# An antibody Fv against a bacterial ArsR-type helix-turn-helix protein

The starting design is an antibody Fv whose loops lie across a largely helical surface of its target, a bacterial HTH arsR-type domain-containing protein. All structures and binding outcomes here are computed, and none has been checked by experiment.

Target sequence: MNFTINDFDEEKLYDLADLFKIFGDTTRIKILYMLRKGELCVNDVAQELHMTQSAVSHQLKILRQSKLVRNRREGKSLFYSLNDDHVVTIIDQGMEHICE

Starting design: VH: QVQLVQSGAEVKKPGASVKVSCKAFGYTSVSYVMHWVRQAPGQGLEWVGWILISSGTARYAQKFQGRVTMTRDTSISTAYMELSRLRSDDTAVYYCAREEFSFFYYKKIYWGQGTMVTVSS VL: DIQMTQSPSSVSASVGDRVTIACQASQSVLKYVNWYQQRPGKAPQLLIYKASSLQSGVPSRFSGSGSGTDFTLTINSLQPEDFATYYCQQDLRIPYTFGGGTKLEIK

Folding the sequences together gives this model.
């Protein structure tokens, strides 16, 4: 029996669907837009979004596990940045569509 | 409508420091980035850095790293840029430019009138 | 750092002309290029963001295009108030570098 996904890797389809689930949250979208400006720490994001640092840290962990952001340590602080320059482009295309 | 008013022109000797202020007037969102951009006489625009107003975190172009400090005082809606160890090639008009975070998809940016800083012996 | 190379450095044109200004990035900036207009003695003003999005209040005779490394600002039917200096800027990655500028002069 020959089950091709007719030209597409089914594992990649599941990965893509999971990626869009990560984007399905307004808080994570706001964080990604903020990180486009440059590297920020948890406190920067928490102050801008009027959230606790623990809530922001939780969201950044989700984004990092999904490889949308990366971090580095400098002293006592973790600094986050976008892992891929295209990350915000995905959101921009969605916004363009809904503003049509 | 936001207006940005910068401090007046400065004349400095080489080796001195200068601190330029940028005060915001009018209703604004609470979330914004203040950029600093300079322009030497007859030359193009050069990005110096930005400061996140809410937290005070700043990032600078590598060329200015170690000589520039950006700060703010949110109680008086004022951002500052301080440039130390001035040289004659720091002579420029220094602009502040406010970019609103609340417009994540659309770009909204307001410019100050500029501050002339002259460095001469 | 990403260099932005702007051409021409100046152009002479008449009212009613069409002018095209080019900007080339040293590496891909996707669509994250802004275009500014600066009149003598004034602060820059944003015309175009994200390569082709027209800022509110900017006349429709201005348009932008491009992605990746090559970008263009086009002014259709020049008006007297359009004689100014134009700058491209990438804002994908700090430092947010500007092009060298294009001075648009009356012929």
């Amino acid at each position: 029996m020959n089950f091709t996904i007719n030209d597409f890797d089914e594992e990649k389809l599941y990965d893509l669907a999971d990626l869009f689930k990560i984007f399905g949250d307004t808080t994570r979208i706001k964080i990604l837009y903020m990180l486009r400006k440059g590297e920020l720490c948890v406190n920067d994001v928490a102050q801008e979004l009027h959230m606790t640092q623990s809530a922001v840290s939780h969201q950044l962990k989700i984004l990092r596990q999904s490889k949308l952001v990366r971090n580095r340590r400098e002293g006592k602080s973790l600094f986050y940045s976008l892992n891929d320059d295209h990350v915000v482009t995905i959101i921009d295309q969605g916004m363009e569509h809904i503003c049509e | 409508q936001v207006q940005l008013v910068q401090s007046g022109a400065e004349v400095k000797k080489p080796g001195a420091s200068v601190k330029v202020s940028c005060k915001a007037f009018g209703y604004t969102s609470v979330s914004y980035v203040m950029h600093w951009v300079r322009q030497a006489p007859g030359q193009g625009l050069e990005w110096v850095g930005w400061i996140l107003i809410s937290s005070g975190t700043a990032r600078y172009a590598q060329k200015f790293q170690g000589r520039v400090t950006m700060t703010r005082d949110t109680s008086i809606s004022t951002a500052y840029m301080e440039l130390s160890r001035l040289r004659s090639d720091d002579t420029a008009v220094y602009y502040c430019a406010r970019e609103e975070f609340s417009f994540f998809y659309y770009k909204k940016i307001y410019w100050g009138q500029g501050t002339m800083v002259t460095v001469s012996s | 750092d990403i260099q932005m190379t702007q051409s021409p450095s100046s152009v002479s044109a008449s009212v009613g002309d069409r002018v095209t200004i080019a900007c080339q990035a040293s590496q891909s900036v996707l669509k994250y290029v802004n275009w500014y207009q600066q009149r003598p003695g004034k602060a820059p003003q944003l015309l175009i963001y994200k390569a082709s999005s027209l800022q509110s209040g900017v006349p429709s005779r201005f348009s932008g295009s491009g992605s990746g490394t090559d970008f263009t600002l086009t002014i259709n039917s020049l008006q007297p108030e359009d004689f100014a200096t134009y700058y491209c800027q990438q804002d994908l990655r700090i430092p947010y570098t500007f092009g060298g500028g294009t001075k648009l002069e009356i012929k």

Binder residues carry the prefix VH or VL, and numbering runs sequentially along each chain.

Target K37 lies against VH W50 and F101, forms a salt bridge with VH E99, and accepts a backbone hydrogen bond from VL Y96. Nearby, VH S31 and S54 hydrogen-bond to target E48, while VH S55 and T57 do the same with target D44. In CDR-H3, VH F104 and Y105 reach target Y33, M95 and E96. The VL loops meet target R36, D85, H86 and D92.

Each step alters the incumbent, the best design so far.

## The VH loops and their VL neighbors

Step 1 combines VH L52R + VL L92F, and predicted affinity falls steeply. In the incumbent, VH L52 rests against target D44 and E48, and VL L92 against target D85. The variant cannot be placed reliably on the target. Arginine might seem a natural partner for the acids, but both new side chains are larger and may not fit.

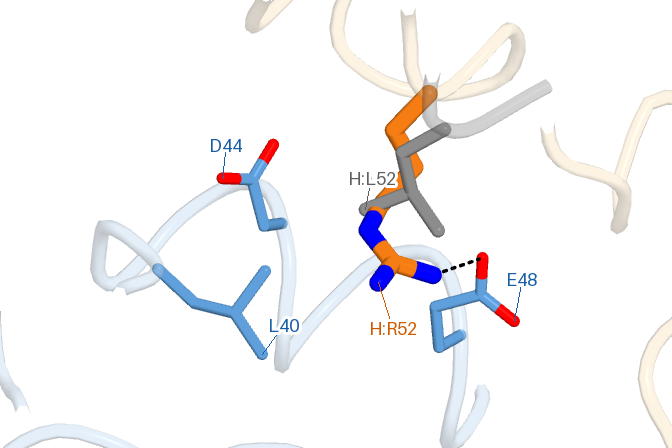
VH L52R near target L40, D44 and E48, with the old side chain gray, the new one orange and target residues blue. Each close-up shows one of several predicted models, with close polar atoms joined by dashes; a bond that most other predictions lack is treated as absent in the text.

Step 2, VH Y105N + VL R93Y, is computed to be highly unfavorable. It removes the ring lying on target M95 and E96 along with the positive charge paired with target D85. No dependable binding mode emerges, and either loss could be responsible.

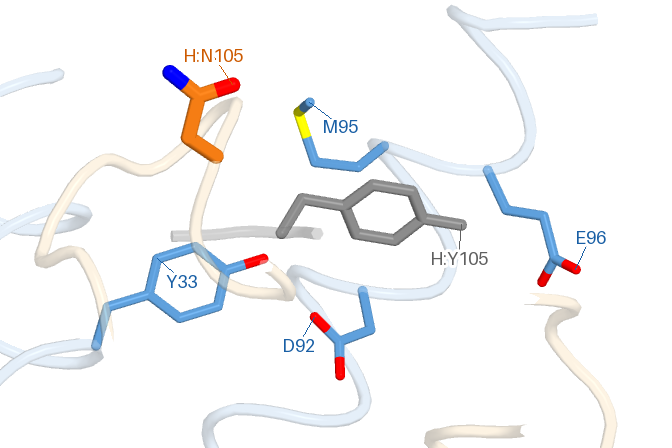
VH Y105N laid onto the earlier design's pose, with target Y33, D92, M95 and E96.

Step 3 makes the single change VH F101L and yields a better predicted binder. The phenylalanine touched target K37 and E48, whereas leucine keeps only K37. VH L52 also leaves target E48. These losses do not explain the gain, though a smaller side chain may ease crowding. This variant becomes the incumbent.

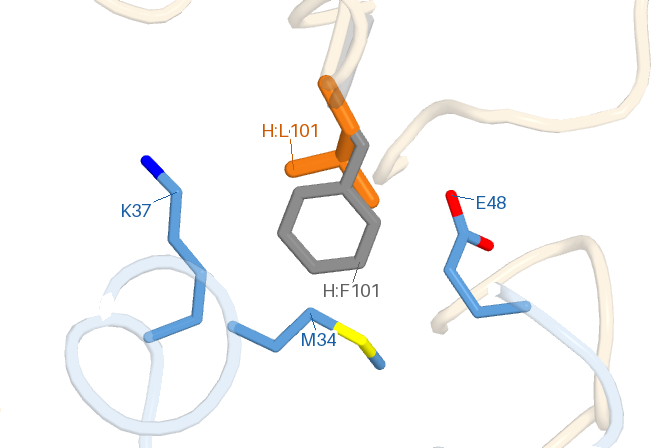
VH F101L beside target M34, K37 and E48.

In step 4, VH S31K is predicted to be severely damaging. The serine hydrogen-bonded to target E48, and with lysine the complex has no trustworthy placement. Although lysine complements the acid's charge, the site probably depends on the short reach of a hydroxyl.

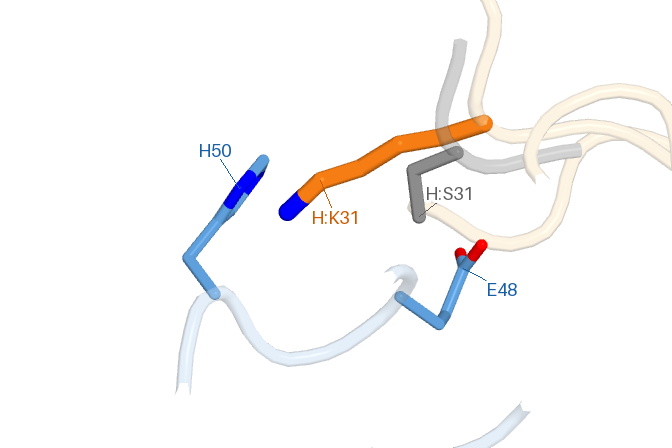
VH S31K near target E48 and H50.

## CDR-H3 and the target's C-terminal helix

Step 5 pairs VH Y105E + VL Y96F, and predicted affinity falls. The incumbent's VH Y105 covers target M95, E96 and C99, but glutamate finds no lasting partner there. VH L101 also loses target K37, and VH F104 loses target K30 and Y33. VL F96 leans on target K37 without the former hydrogen bond. An acid plausibly suits the partly nonpolar, partly acidic helix poorly, but this step cannot separate the changes.

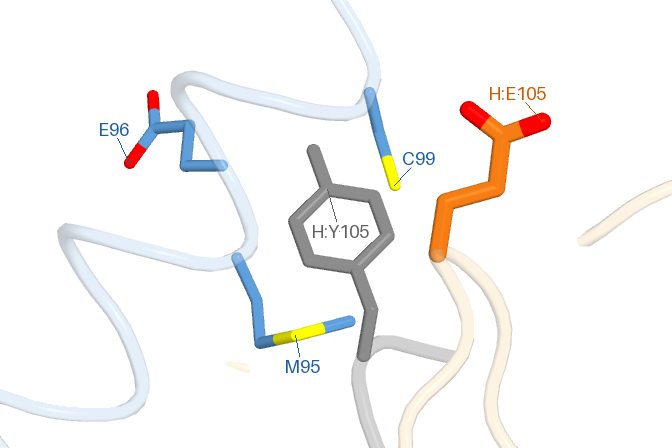
VH Y105E with target M95, E96 and C99.

Step 6, VH L101Q + VH Y105F, gives a poorer predicted binder. Glutamine only grazes target K37 and E48, and VH F105 keeps target M95 and C99 but not E96. VH F104 trades target K30 for I29, I91 and M95, while VL Y32 loses a hydrogen bond to target T89. The added nonpolar contact apparently does not repay the losses.

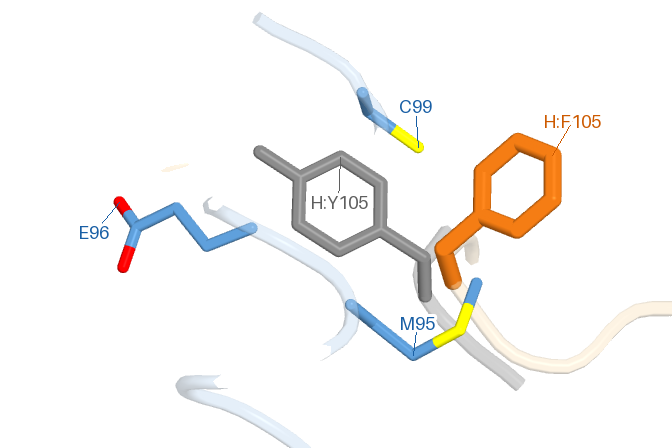
VH Y105F against target M95, E96 and C99.

## The acidic patches and the surrounding rim

With VH S31N + VL L30I in step 7, predicted affinity drops sharply. Isoleucine preserves the leucine's contacts with target D85 and H86. Asparagine, however, merely brushes target E48 where serine made a hydrogen bond, and VH W50 loses its bond to the backbone of target K37. Together with step 4, this suggests a need for serine at VH 31, although the VL change may contribute.

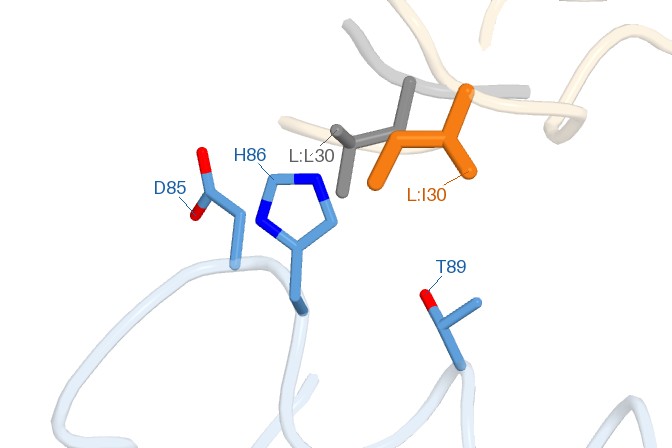
VL L30I beside target D85, H86 and T89.

Step 8 introduces VH S55N alone, which is predicted to diminish binding greatly. Serine sits close against target D44 and hydrogen-bonds to it, whereas the variant has no reliable docked structure. Asparagine can also donate hydrogen bonds, so size or geometry is the likelier problem.

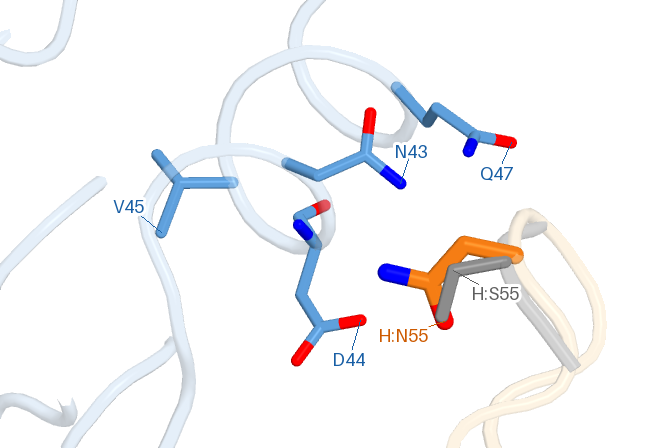
VH S55N superimposed on the earlier design's pose, with target N43, D44, V45 and Q47.

Step 9, VH Y105E + VL I94L, is computed to be unfavorable. Glutamate retains only a glancing touch on target M95, and VL 94 stays marginal near target K37. As in step 5, VH L101 and F104 lose their packing. New contacts from VH F103 to target K30 and M34, and a salt bridge from VL K50 to target D92, do not compensate. The repeated pattern suggests that VH Y105 helps position the whole loop.

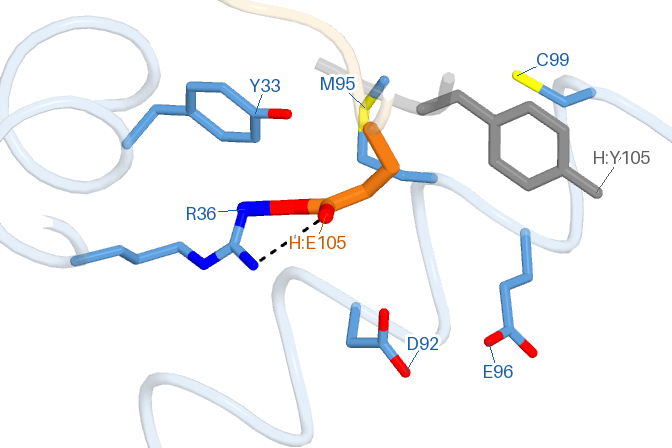
VH Y105E among target Y33, R36, D92, M95, E96 and C99.

In step 10, VL L92Y is predicted to be tolerated, leaving binding about level. Tyrosine maintains contact with target D85 and adds a hydrogen bond to it, while VL Y32 loses its bond to target T89. The effects may cancel, and the change is not carried forward.

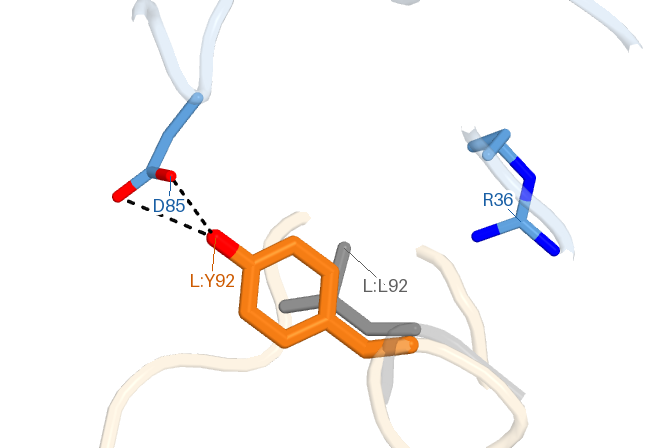
VL L92Y near target R36 and D85.

## The surface around target M34 and K37

Step 11 brings in VH V33F + VH S102F, and predicted affinity rises. Neither original residue engaged the target consistently. Now VH F33 lies against target K37, and VH F102 spreads over target K30, M34, E48 and L49. VH L101 shifts from target K37 to M34, VH F104 shifts from target K30 to M95, and VH L52 gains target L40. The rings probably fill unused space, though their separate contributions are unknown. Both join VH F101L in the incumbent.

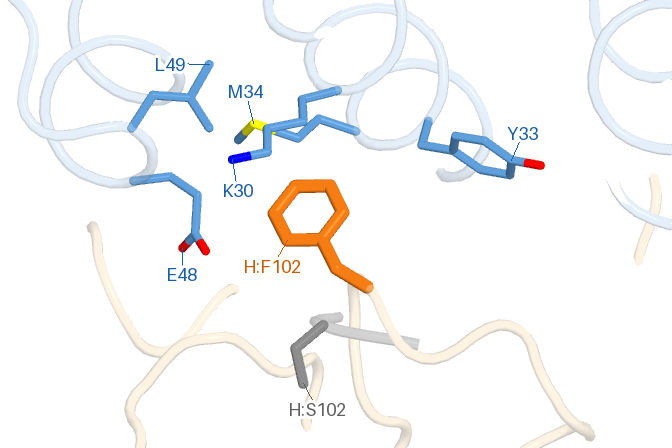
VH S102F with target K30, Y33, M34, E48 and L49.

Step 12, VH L52H + VL Y32W, produces a far poorer predicted binder. The leucine touched target L40, while the tyrosine lay on target V88 and D92 and hydrogen-bonded to the latter. The variant's placement is too uncertain to interpret. Either a polar ring at VH 52 or a bulkier ring without the hydroxyl at VL 32 could disturb the fit.

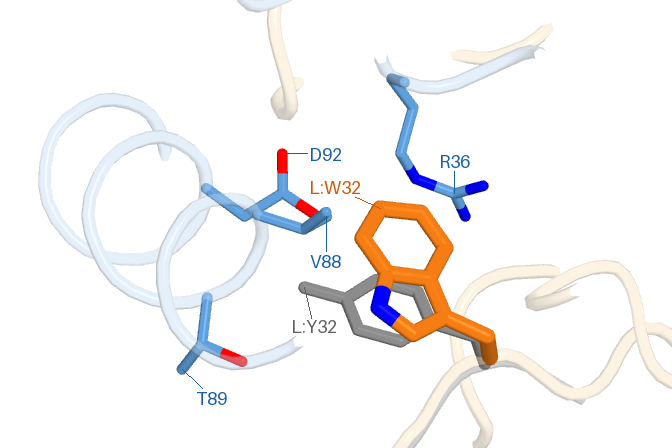
VL Y32W overlaid on the earlier design's pose, with target R36, V88, T89 and D92.

Step 13, VL K50N + VL Y96F, is predicted to boost binding. VL 50 only skims target D92 before and after, and VL F96 exchanges a backbone hydrogen bond for packing against target K37. Salt bridges appear from VL K31 to target D92 and from VL D91 to target K37, and VH F102 gains target Y33. The benefit may therefore be indirect. Both changes enter the incumbent, and the result points to VH Y105E as the likelier liability in step 5.

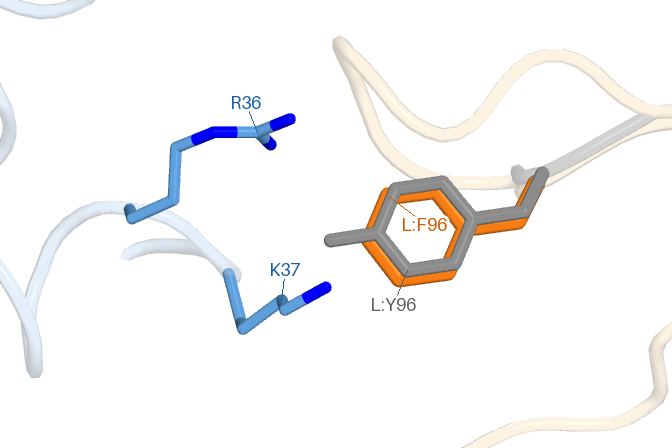
VL Y96F beside target R36 and K37.

## Polar contacts with target D44, E48 and K37

In step 14, VH S54T + VH S55R is computed to be strongly unfavorable. Threonine keeps the hydrogen bond to target E48, and arginine replaces serine's hydrogen bond to target D44 with a salt bridge. These local contacts look reasonable and do not explain the result. Elsewhere, VH L52 moves from target L40 to D44 and E48, VH F102 loses target Y33, and VL K31 loses target D92. The larger residues may be displacing the Fv.

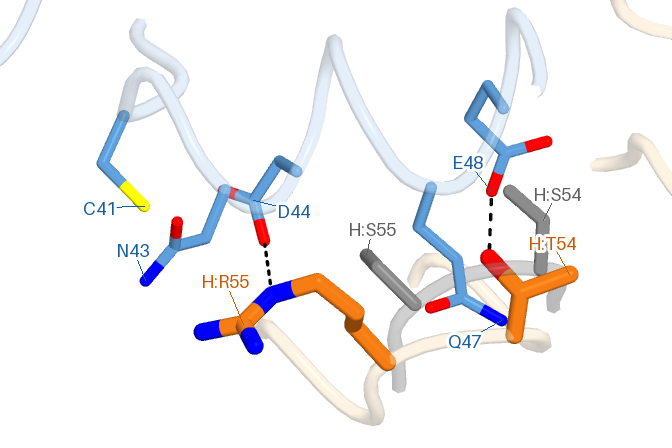
VH S54T + VH S55R with target C41, N43, D44, Q47 and E48.

Step 15 makes VH S54D + VH F104L, and predicted affinity falls a long way. Aspartate bonds to target E48 through the backbone, but brings a negative charge beside that acid. Leucine holds target M95 while giving up Y33. VH L101 and F102 both lose target E48, and the latter also loses target Y33. Charge repulsion and reduced aromatic packing are both plausible causes.

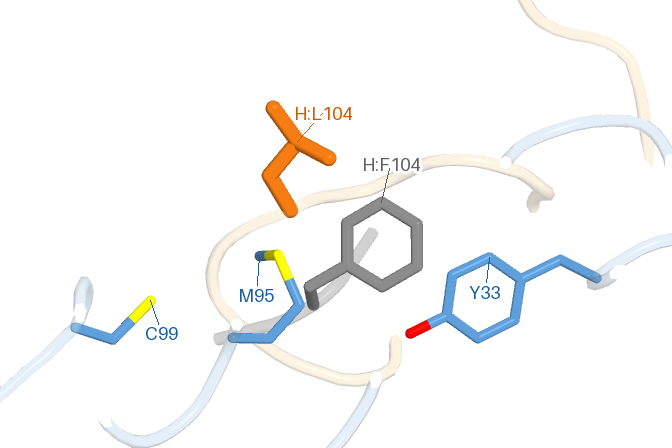
VH F104L near target Y33, M95 and C99.

Step 16, VH E99Q + VL L30R, is predicted to be very damaging. Glutamine scarcely reaches target K37, where glutamate formed a salt bridge. Arginine keeps target D85 and adds a hydrogen bond to target H86, but the bridge from VL K31 to target D92 disappears. Lost charge pairing probably outweighs the new bond, though neither change is tested alone.

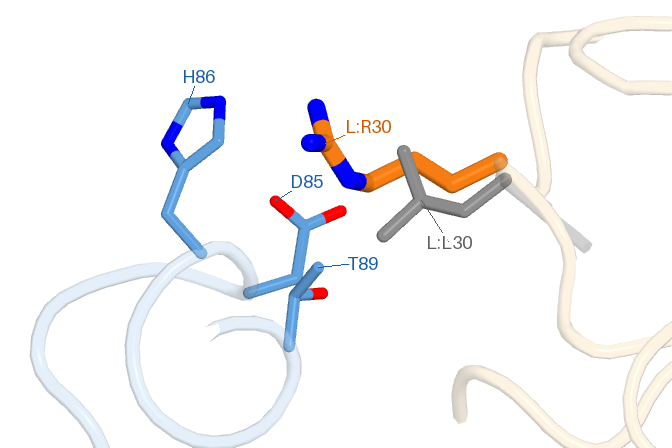
VL L30R beside target D85, H86 and T89.

## The interface as a whole

The best design is the incumbent from step 13, carrying VH V33F + F101L + S102F and VL K50N + Y96F. It is a far better predicted binder than the start, and its interface is modelled with confidence.

Final design: VH: QVQLVQSGAEVKKPGASVKVSCKAFGYTSVSYFMHWVRQAPGQGLEWVGWILISSGTARYAQKFQGRVTMTRDTSISTAYMELSRLRSDDTAVYYCAREELFFFYYKKIYWGQGTMVTVSS VL: DIQMTQSPSSVSASVGDRVTIACQASQSVLKYVNWYQQRPGKAPQLLIYNASSLQSGVPSRFSGSGSGTDFTLTINSLQPEDFATYYCQQDLRIPFTFGGGTKLEIK

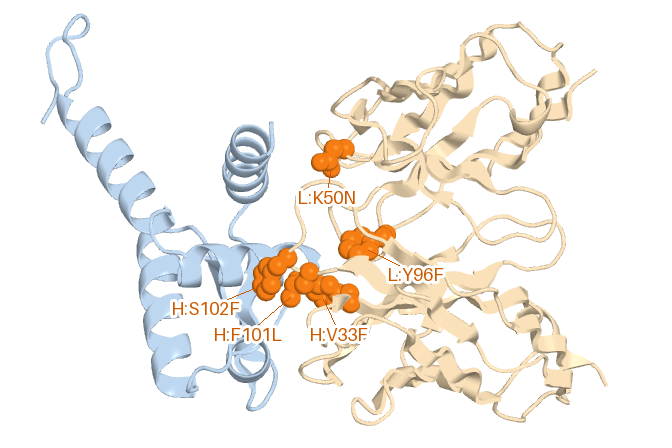
The final complex, with the target pale blue, the binder pale orange and side chains that differ from the start as orange spheres.

The predictions favor a binder that surrounds target K37 with aromatic rings at VH 33, VH 50 and VL 96, and meets its charge with acids at VH 99 and VL 91. They also favor a hydrophobic CDR-H3: leucine at VH 101 and phenylalanines at VH 102 and 104 cover target Y33, M34, L49 and M95, with tyrosine at VH 105 beside target C99.

At target D44 and E48, the preferred partners are the small hydroxyl side chains of VH S31, S54, S55 and T57, with VH L52 nearby on target L40. Across the interface, VL K31 and Y32 engage target D92, VL R93 pairs with target D85, and VL D91 with target R36.

The variants predicted to bind less well suggest what to avoid, although many carry paired changes: enlarging the VH serines that face the acids, putting polar or charged bulk at VH 52, placing acids at VH 54 or 105, and neutralizing VH E99. Around target D44 and E48 in particular, the predictions favor a close fit over a long side chain of complementary charge.